Researcher: This site on a bacterial KilA-N DNA-binding domain-containing protein mixes hydrophobic side chains with charged ones. How does a binder cover the greasy surface while leaving the polar groups with partners?

The target sequence is: MDIQAIQQIIFYVRGQRVILDFHLAELYEVETKILKQAVRRNIERFPDDFMFELTKDEINSLIHNIRSQSVIFNWPSITYTPFAFTEQGVAMLSSVLRSERAIKVNI

The starting minibinder, 71 residues long, is: MTKEEMRIALMILFGLQNHGVKMGDTKEEMIEDFKSVLSKYKIEFGDYKDEFIDNLSEEELKEFYKLANQQ

Predicted structure:
């Protein structure tokens, strides 16, 4: 088991530990676009201490400082500014993704 | 690890890091700490979360604490 790979996708941004949207999308086995759309539809459930959008400078700094290459997780080509999720944000995201799936099935 | 196991591991690691959980003295204490950390989230991990945690070796349990304390 390689929990070191999981630690390597936890970054420190704005004084908080966060996970980026594309890594969470990989873990939830959904497209990043779909994940981000679900968040935007439910934006009232994601205050600033749950999720925030990185600036271009922030993502460039993270890319410059990547210390490790995880064989489990990919770093995609970044042409957009990703959402960053704190611990509380990841918990809320799990709830949002479950709710969105249930609503779609009922429709 | 499966994607489900990785999600469980992520939330354990987050919880240990963010809440300053100290390593227990026994394997059983460490298992209970992990389950307690996860119980605070409103996340449906499925029935496999307890199986995942119960099957971790003492060395693997200690590895989570080691990594949580590196940051």

Modeller: All structures and outcomes here are computed predictions, and none is a laboratory measurement. Residues belong to the binder unless I call them the target's. Each round is compared with the working design, the best so far.

Researcher: What happens with A9L+L56I+E60A?

Modeller: A9 grazes target I6, while L56 and E60 rest against target M1. The set is predicted to be harmful. L9 reaches target I6, but I56 and A60 give up target M1, and M6 loses target I6 and I72. Those losses may outweigh the gain.

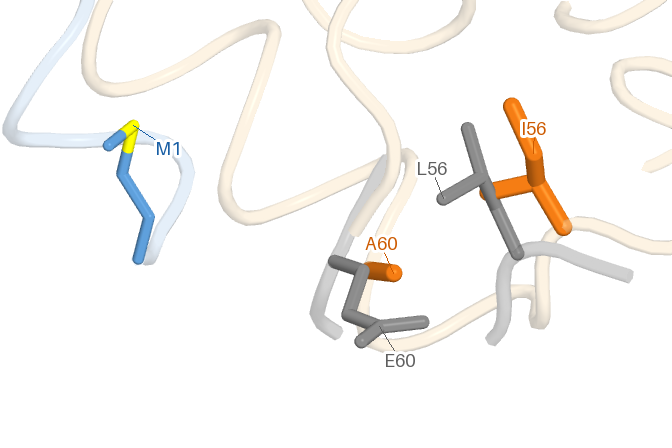
E60A+L56I near target M1, with old side chains gray, new ones orange and target residues blue. Each close-up shows one of several predicted models, with close polar atoms joined by dashes; the text counts only contacts that most of the models share.

Researcher: And M11F+F14M, in the first helix?

Modeller: M11 touches target V90, and F14 covers target I10, R17, V18, I19 and E87. The pair is predicted to stabilize the complex and enters the working design. F11 spans target V90 and A91, while M14 keeps I19 and E87 of the target. A broad ring may cover those small hydrophobic side chains better, though neither substitution is tested alone.

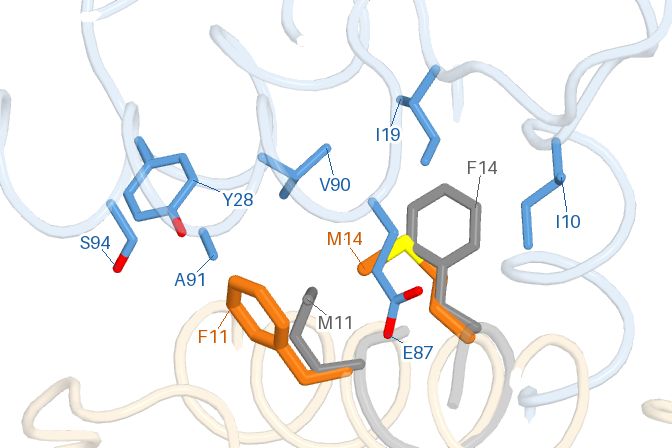
M11F+F14M with target I10, I19, E87, V90 and A91.

Researcher: What about M6Q+I43D?

Modeller: M6 lies against target I6 and L27, and loop residue I43 against target A91 and S94. The pair is predicted to be harmless but brings no gain, so it is not kept. Q6 retains those neighbors and adds target M1, while D43 only brushes target R98. Both positions seem to tolerate polarity.

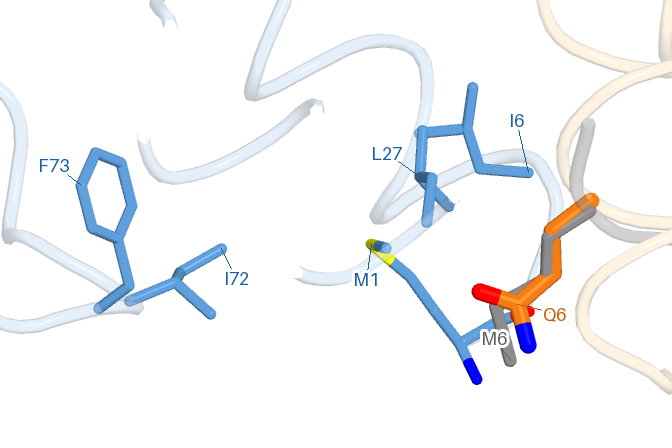
M6Q among target M1, I6, L27, I72 and F73.

Researcher: How does R7P+L67F fare?

Modeller: R7 hydrogen-bonds to the backbone of target L27 and lies along target L27 and Y28. L67, in the fourth helix, meets target I3 and Q4. The calculation strongly disfavors this round. F67 adds target Q7, and P7 keeps its neighbors but loses the hydrogen bond. Proline, lacking an amide hydrogen, may also strain the first helix.

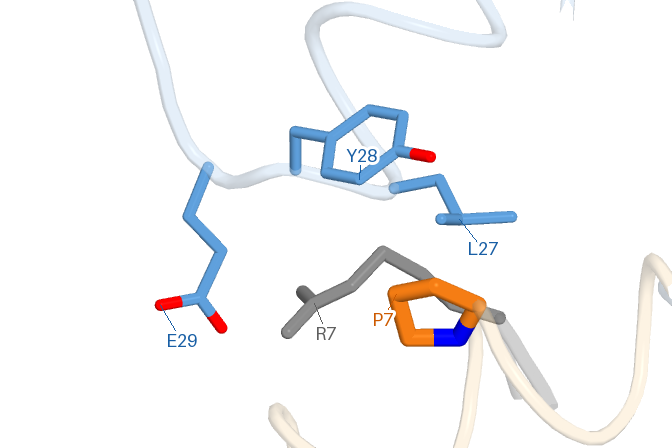
R7P beside target L27, Y28 and E29.

Researcher: What does M1V+K3W do?

Modeller: The binder's M1 touches target M1 and D2, and K3 touches target E29. The predicted effect is negative. V1 keeps only target M1. W3 spreads over target E26, L27, E29, I72 and F73, but M6 loses target L27 and L13 loses target I10. The bulky ring may gain its contacts at the expense of existing packing.

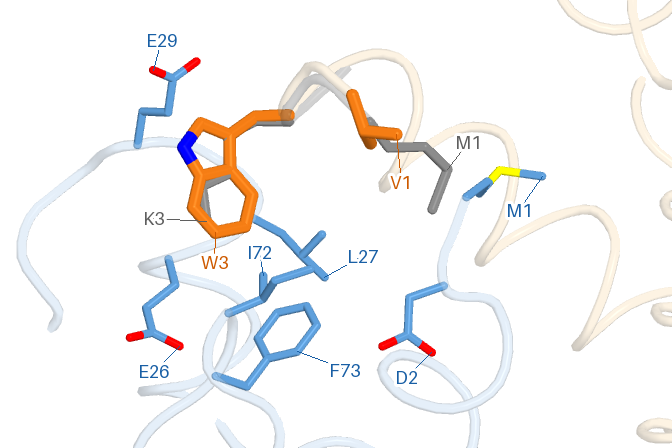
M1V+K3W with target M1, D2, E26, L27, E29, I72 and F73.

Researcher: And Q17M+L67V?

Modeller: Q17 hydrogen-bonds to target Q7 and leans on target R17, while L67 meets target I3 and Q4. This variant is far less likely to bind, by the model. No reliable bound arrangement emerges, so contacts cannot explain it. Methionine cannot replace glutamine's hydrogen bonding, and valine is shorter than leucine, so either might contribute.

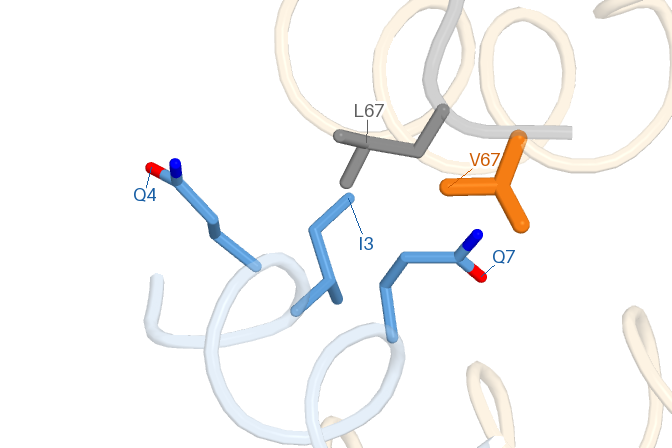
L67V laid onto the earlier design's pose, near target I3, Q4 and Q7.

Researcher: What about L10V+Q70D?

Modeller: L10 sits among target I6, I10 and I19, while Q70 hardly reaches target Q7. The pair is predicted to destabilize the complex. V10 loses target I10, and D70 stays peripheral. Valine plausibly underfills this hydrophobic patch, although the added charge could also matter.

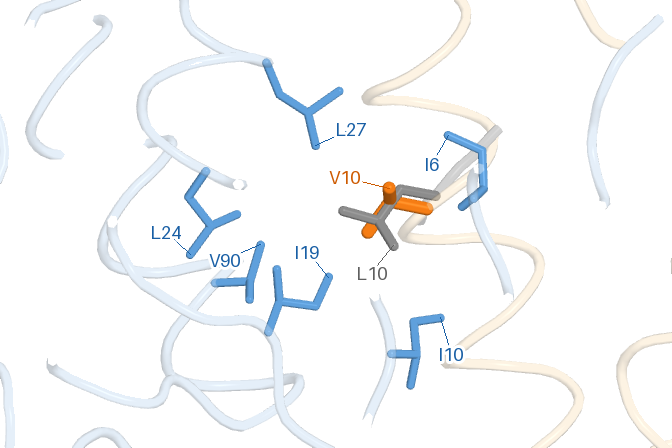
L10V among target I6, I10, I19, L24, L27 and V90.

Researcher: What comes of R7L+F11L+N18T?

Modeller: R7 bonds to the target's L27 backbone, F11 covers target V90 and A91, and N18 hydrogen-bonds to target R17 and E87. The set is predicted to be very harmful. Of the target partners, L7 keeps only Y28, L11 only V90 and T18 only E87. Lost hydrogen bonds and reduced packing may both be responsible.

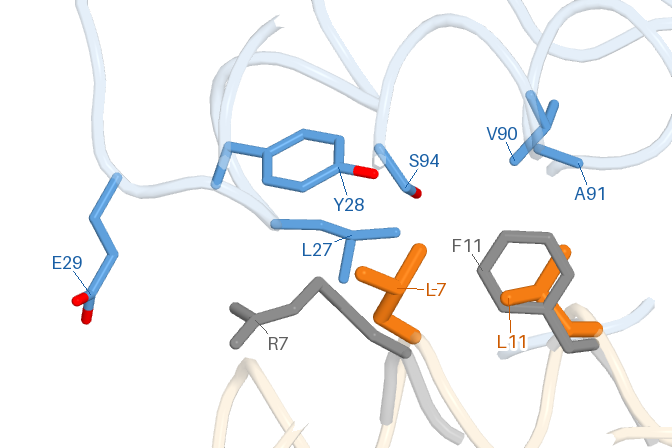
R7L+F11L with target L27, Y28, V90 and A91.

Researcher: And L56I+E60Y?

Modeller: L56 now just grazes target M1, while E60 rests against it. The pair is disfavored by the calculation. I56 has no lasting contact, and Y60 moves to target I3. As in the first round, both positions leave target M1, which suggests that covering it is useful.

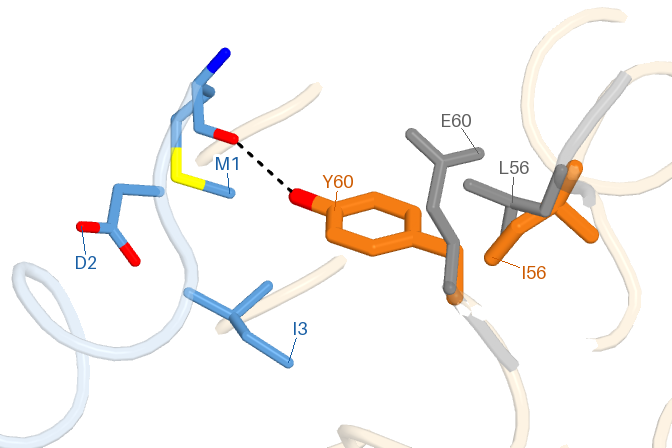
L56I+E60Y near target M1, D2 and I3.

Researcher: How about R7M+I43W?

Modeller: R7 has its hydrogen bond and its packing at target L27 and Y28, and I43 contacts target A91 and S94. The predicted effect is negative. M7 preserves the packing without the bond, and W43 merely skims target R98. Every R7 replacement loses that bond and fares worse, suggesting that the donor matters, though each comes with other substitutions.

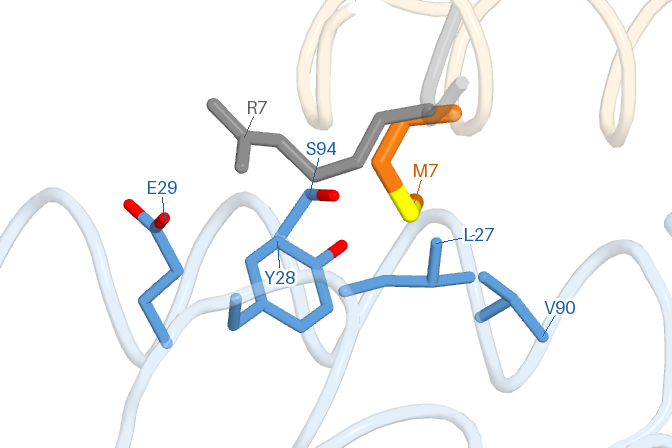
R7M with target L27, Y28, E29, V90 and S94.

Researcher: What happens with I43M+L67M?

Modeller: I43 again starts on target A91 and S94, and L67 on target I3 and Q4. By the model, the variant is less likely to bind. M43 trades its packing for a backbone hydrogen bond with target R98, and M67 adds target Q7. Elsewhere, N18 loses its bond to target R17, a possible source of the cost.

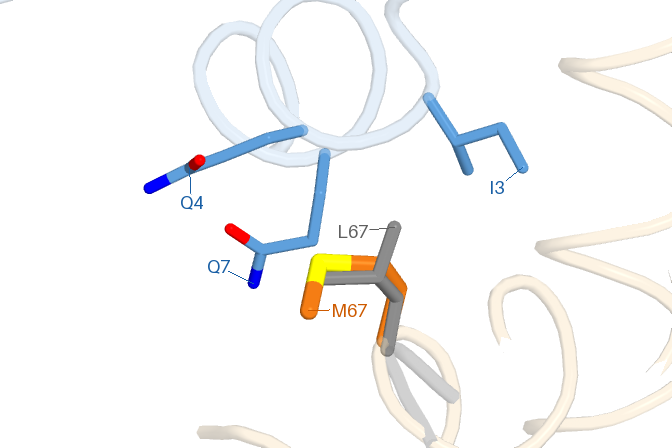
L67M beside target I3, Q4 and Q7.

Researcher: And E60D+E63D?

Modeller: These fourth-helix glutamates touch target M1 and I3, respectively. The predicted effect is neutral, and the working design stays as it is. D60 still reaches target M1, while D63 only grazes target I3. Shortening appears tolerable here with the charges preserved.

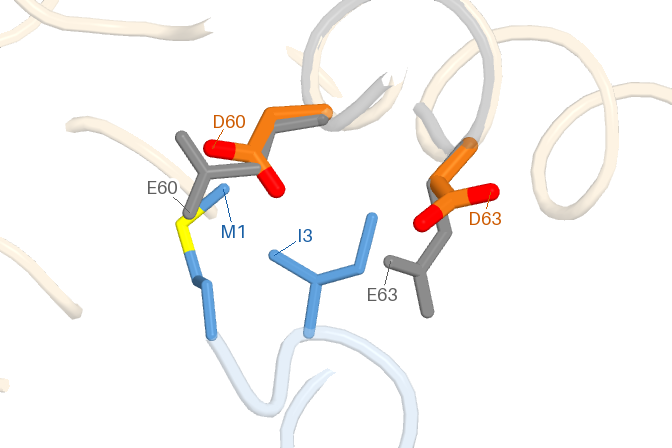
E60D+E63D near target M1 and I3.

Researcher: What does M1F+F11Y do?

Modeller: The binder's M1 contacts target M1 and D2, and F11 covers target V90 and A91. The pair is predicted to destabilize the complex greatly. F1 meets target D2 and I3, with a backbone hydrogen bond to the former. Y11 keeps its packing and bonds to target Y28 and the target's V90 backbone. These contacts do not explain the drop. Stripping water from the hydroxyl might cost more than its bonds repay, but F1 could also be responsible.

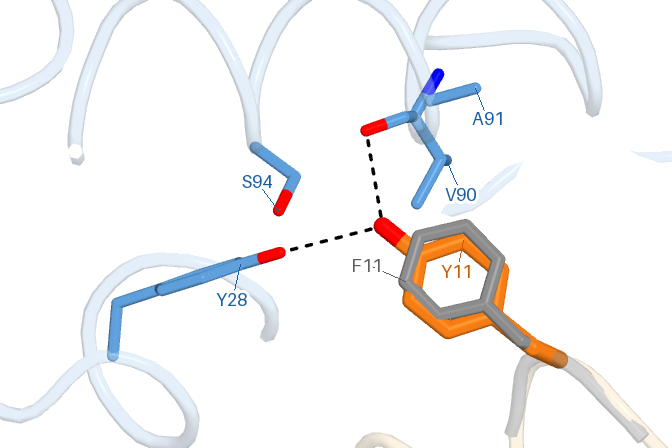
F11Y among target Y28, V90, A91 and S94.

Researcher: What about A9V+L67I?

Modeller: A9 is just within reach of target I6, and L67 meets target I3 and Q4. The pair is predicted to be helpful and joins the working design. V9 contacts target I3 and I6, I67 adds target Q7, and L13 gains target I3 while losing target I10. Modest hydrophobic changes may fit this target helix more snugly. Reaching target Q7 is not enough, since F67 and M67 do that too.

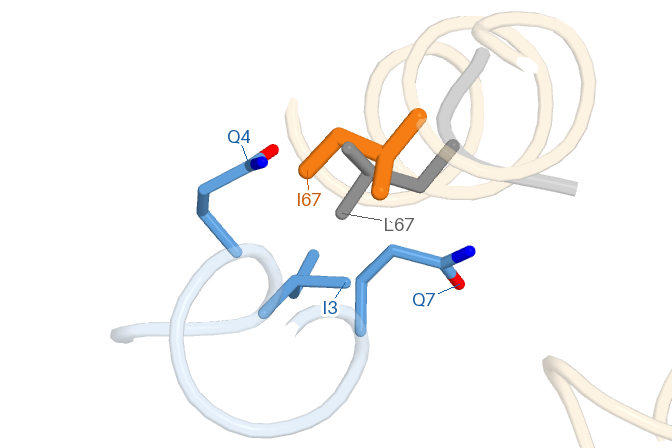
L67I beside target I3, Q4 and Q7.

Researcher: And H19G+S39A?

Modeller: H19 hydrogen-bonds to target E87, while loop residue S39 has no stable target partner. The predicted effect is strongly negative. The binder cannot be placed with confidence, so there are no new contacts to interpret. Glycine removes the bonding side chain and may loosen the end of the first helix, though S39A could affect the fold too.

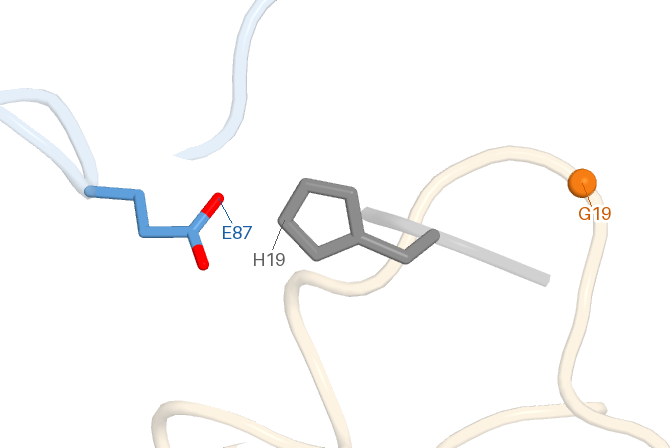
H19G laid onto the earlier design's pose, near target E87.

Researcher: How does V21I+Y41R+I43A fare?

Modeller: All three sit in loops. V21 has no steady partner, Y41 hydrogen-bonds to target E87 and touches target A91, and I43 contacts target A91 and S94. The set is favored by the calculation and is kept. I21 remains without a partner, while R41 and A43 only graze target A91 and R98, respectively. However, E44 now packs against and hydrogen-bonds to target Y28, and M14 gains target I10, so the benefit may come from an indirect rearrangement. H19 loses its bond to target E87, suggesting that this bond alone does not explain the previous round.

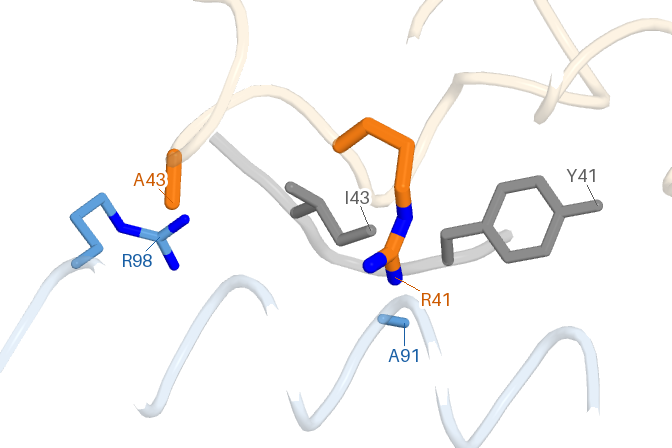
Y41R+I43A near target A91 and R98, with the old binder laid onto the new pose.

Researcher: Which design is best overall?

Modeller: The one carrying A9V+M11F+F14M+V21I+Y41R+I43A+L67I. By the model, it is far more likely to bind than the starting design, and its interface is predicted with confidence.

Its sequence is: MTKEEMRIVLFILMGLQNHGIKMGDTKEEMIEDFKSVLSKRKAEFGDYKDEFIDNLSEEELKEFYKIANQQ

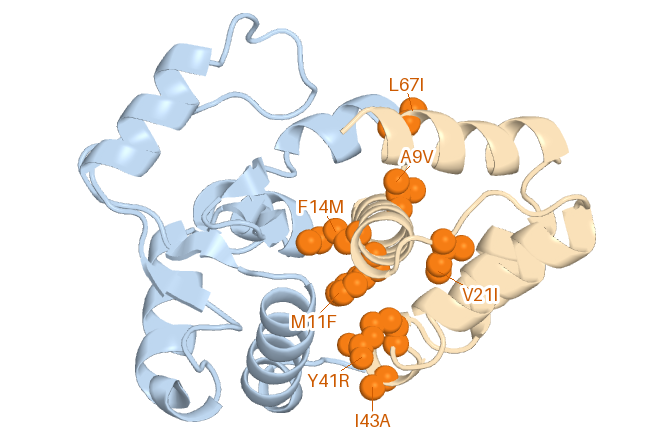
The whole final complex, with the target pale blue, the binder pale orange and side chains that differ from the start as orange spheres.

Researcher: So what does this target want from a binder?

Modeller: The predictions favor a hydrophobic face on the first helix. V9, L10, L13 and M14 cover the target's I3, I6, I10 and I19, and F11 lays a nonpolar ring on target V90 and A91. Alongside, F52, L56, F64 and I67 cover the target's amino-terminal stretch.

They also favor hydrogen-bonding side chains around that face: R7 for the target's L27 backbone, Q17 for target Q7, N18 for target R17 and E87, and E44 for target Y28 and S94. Position 43 can be small, and position 6 can be polar.

Because substitutions come in groups, the warnings are tentative. The predictions disfavor variants that replace R7, Q17 or N18, shorten L10, put proline or glycine in the first helix, add aromatic bulk at position 1 or 3, or carry I56. They lean toward phenylalanine over leucine or tyrosine at 11, and isoleucine over valine, methionine or phenylalanine at 67. Throughout, they appear to favor a side chain that fits its neighbors over one that simply touches more of the target.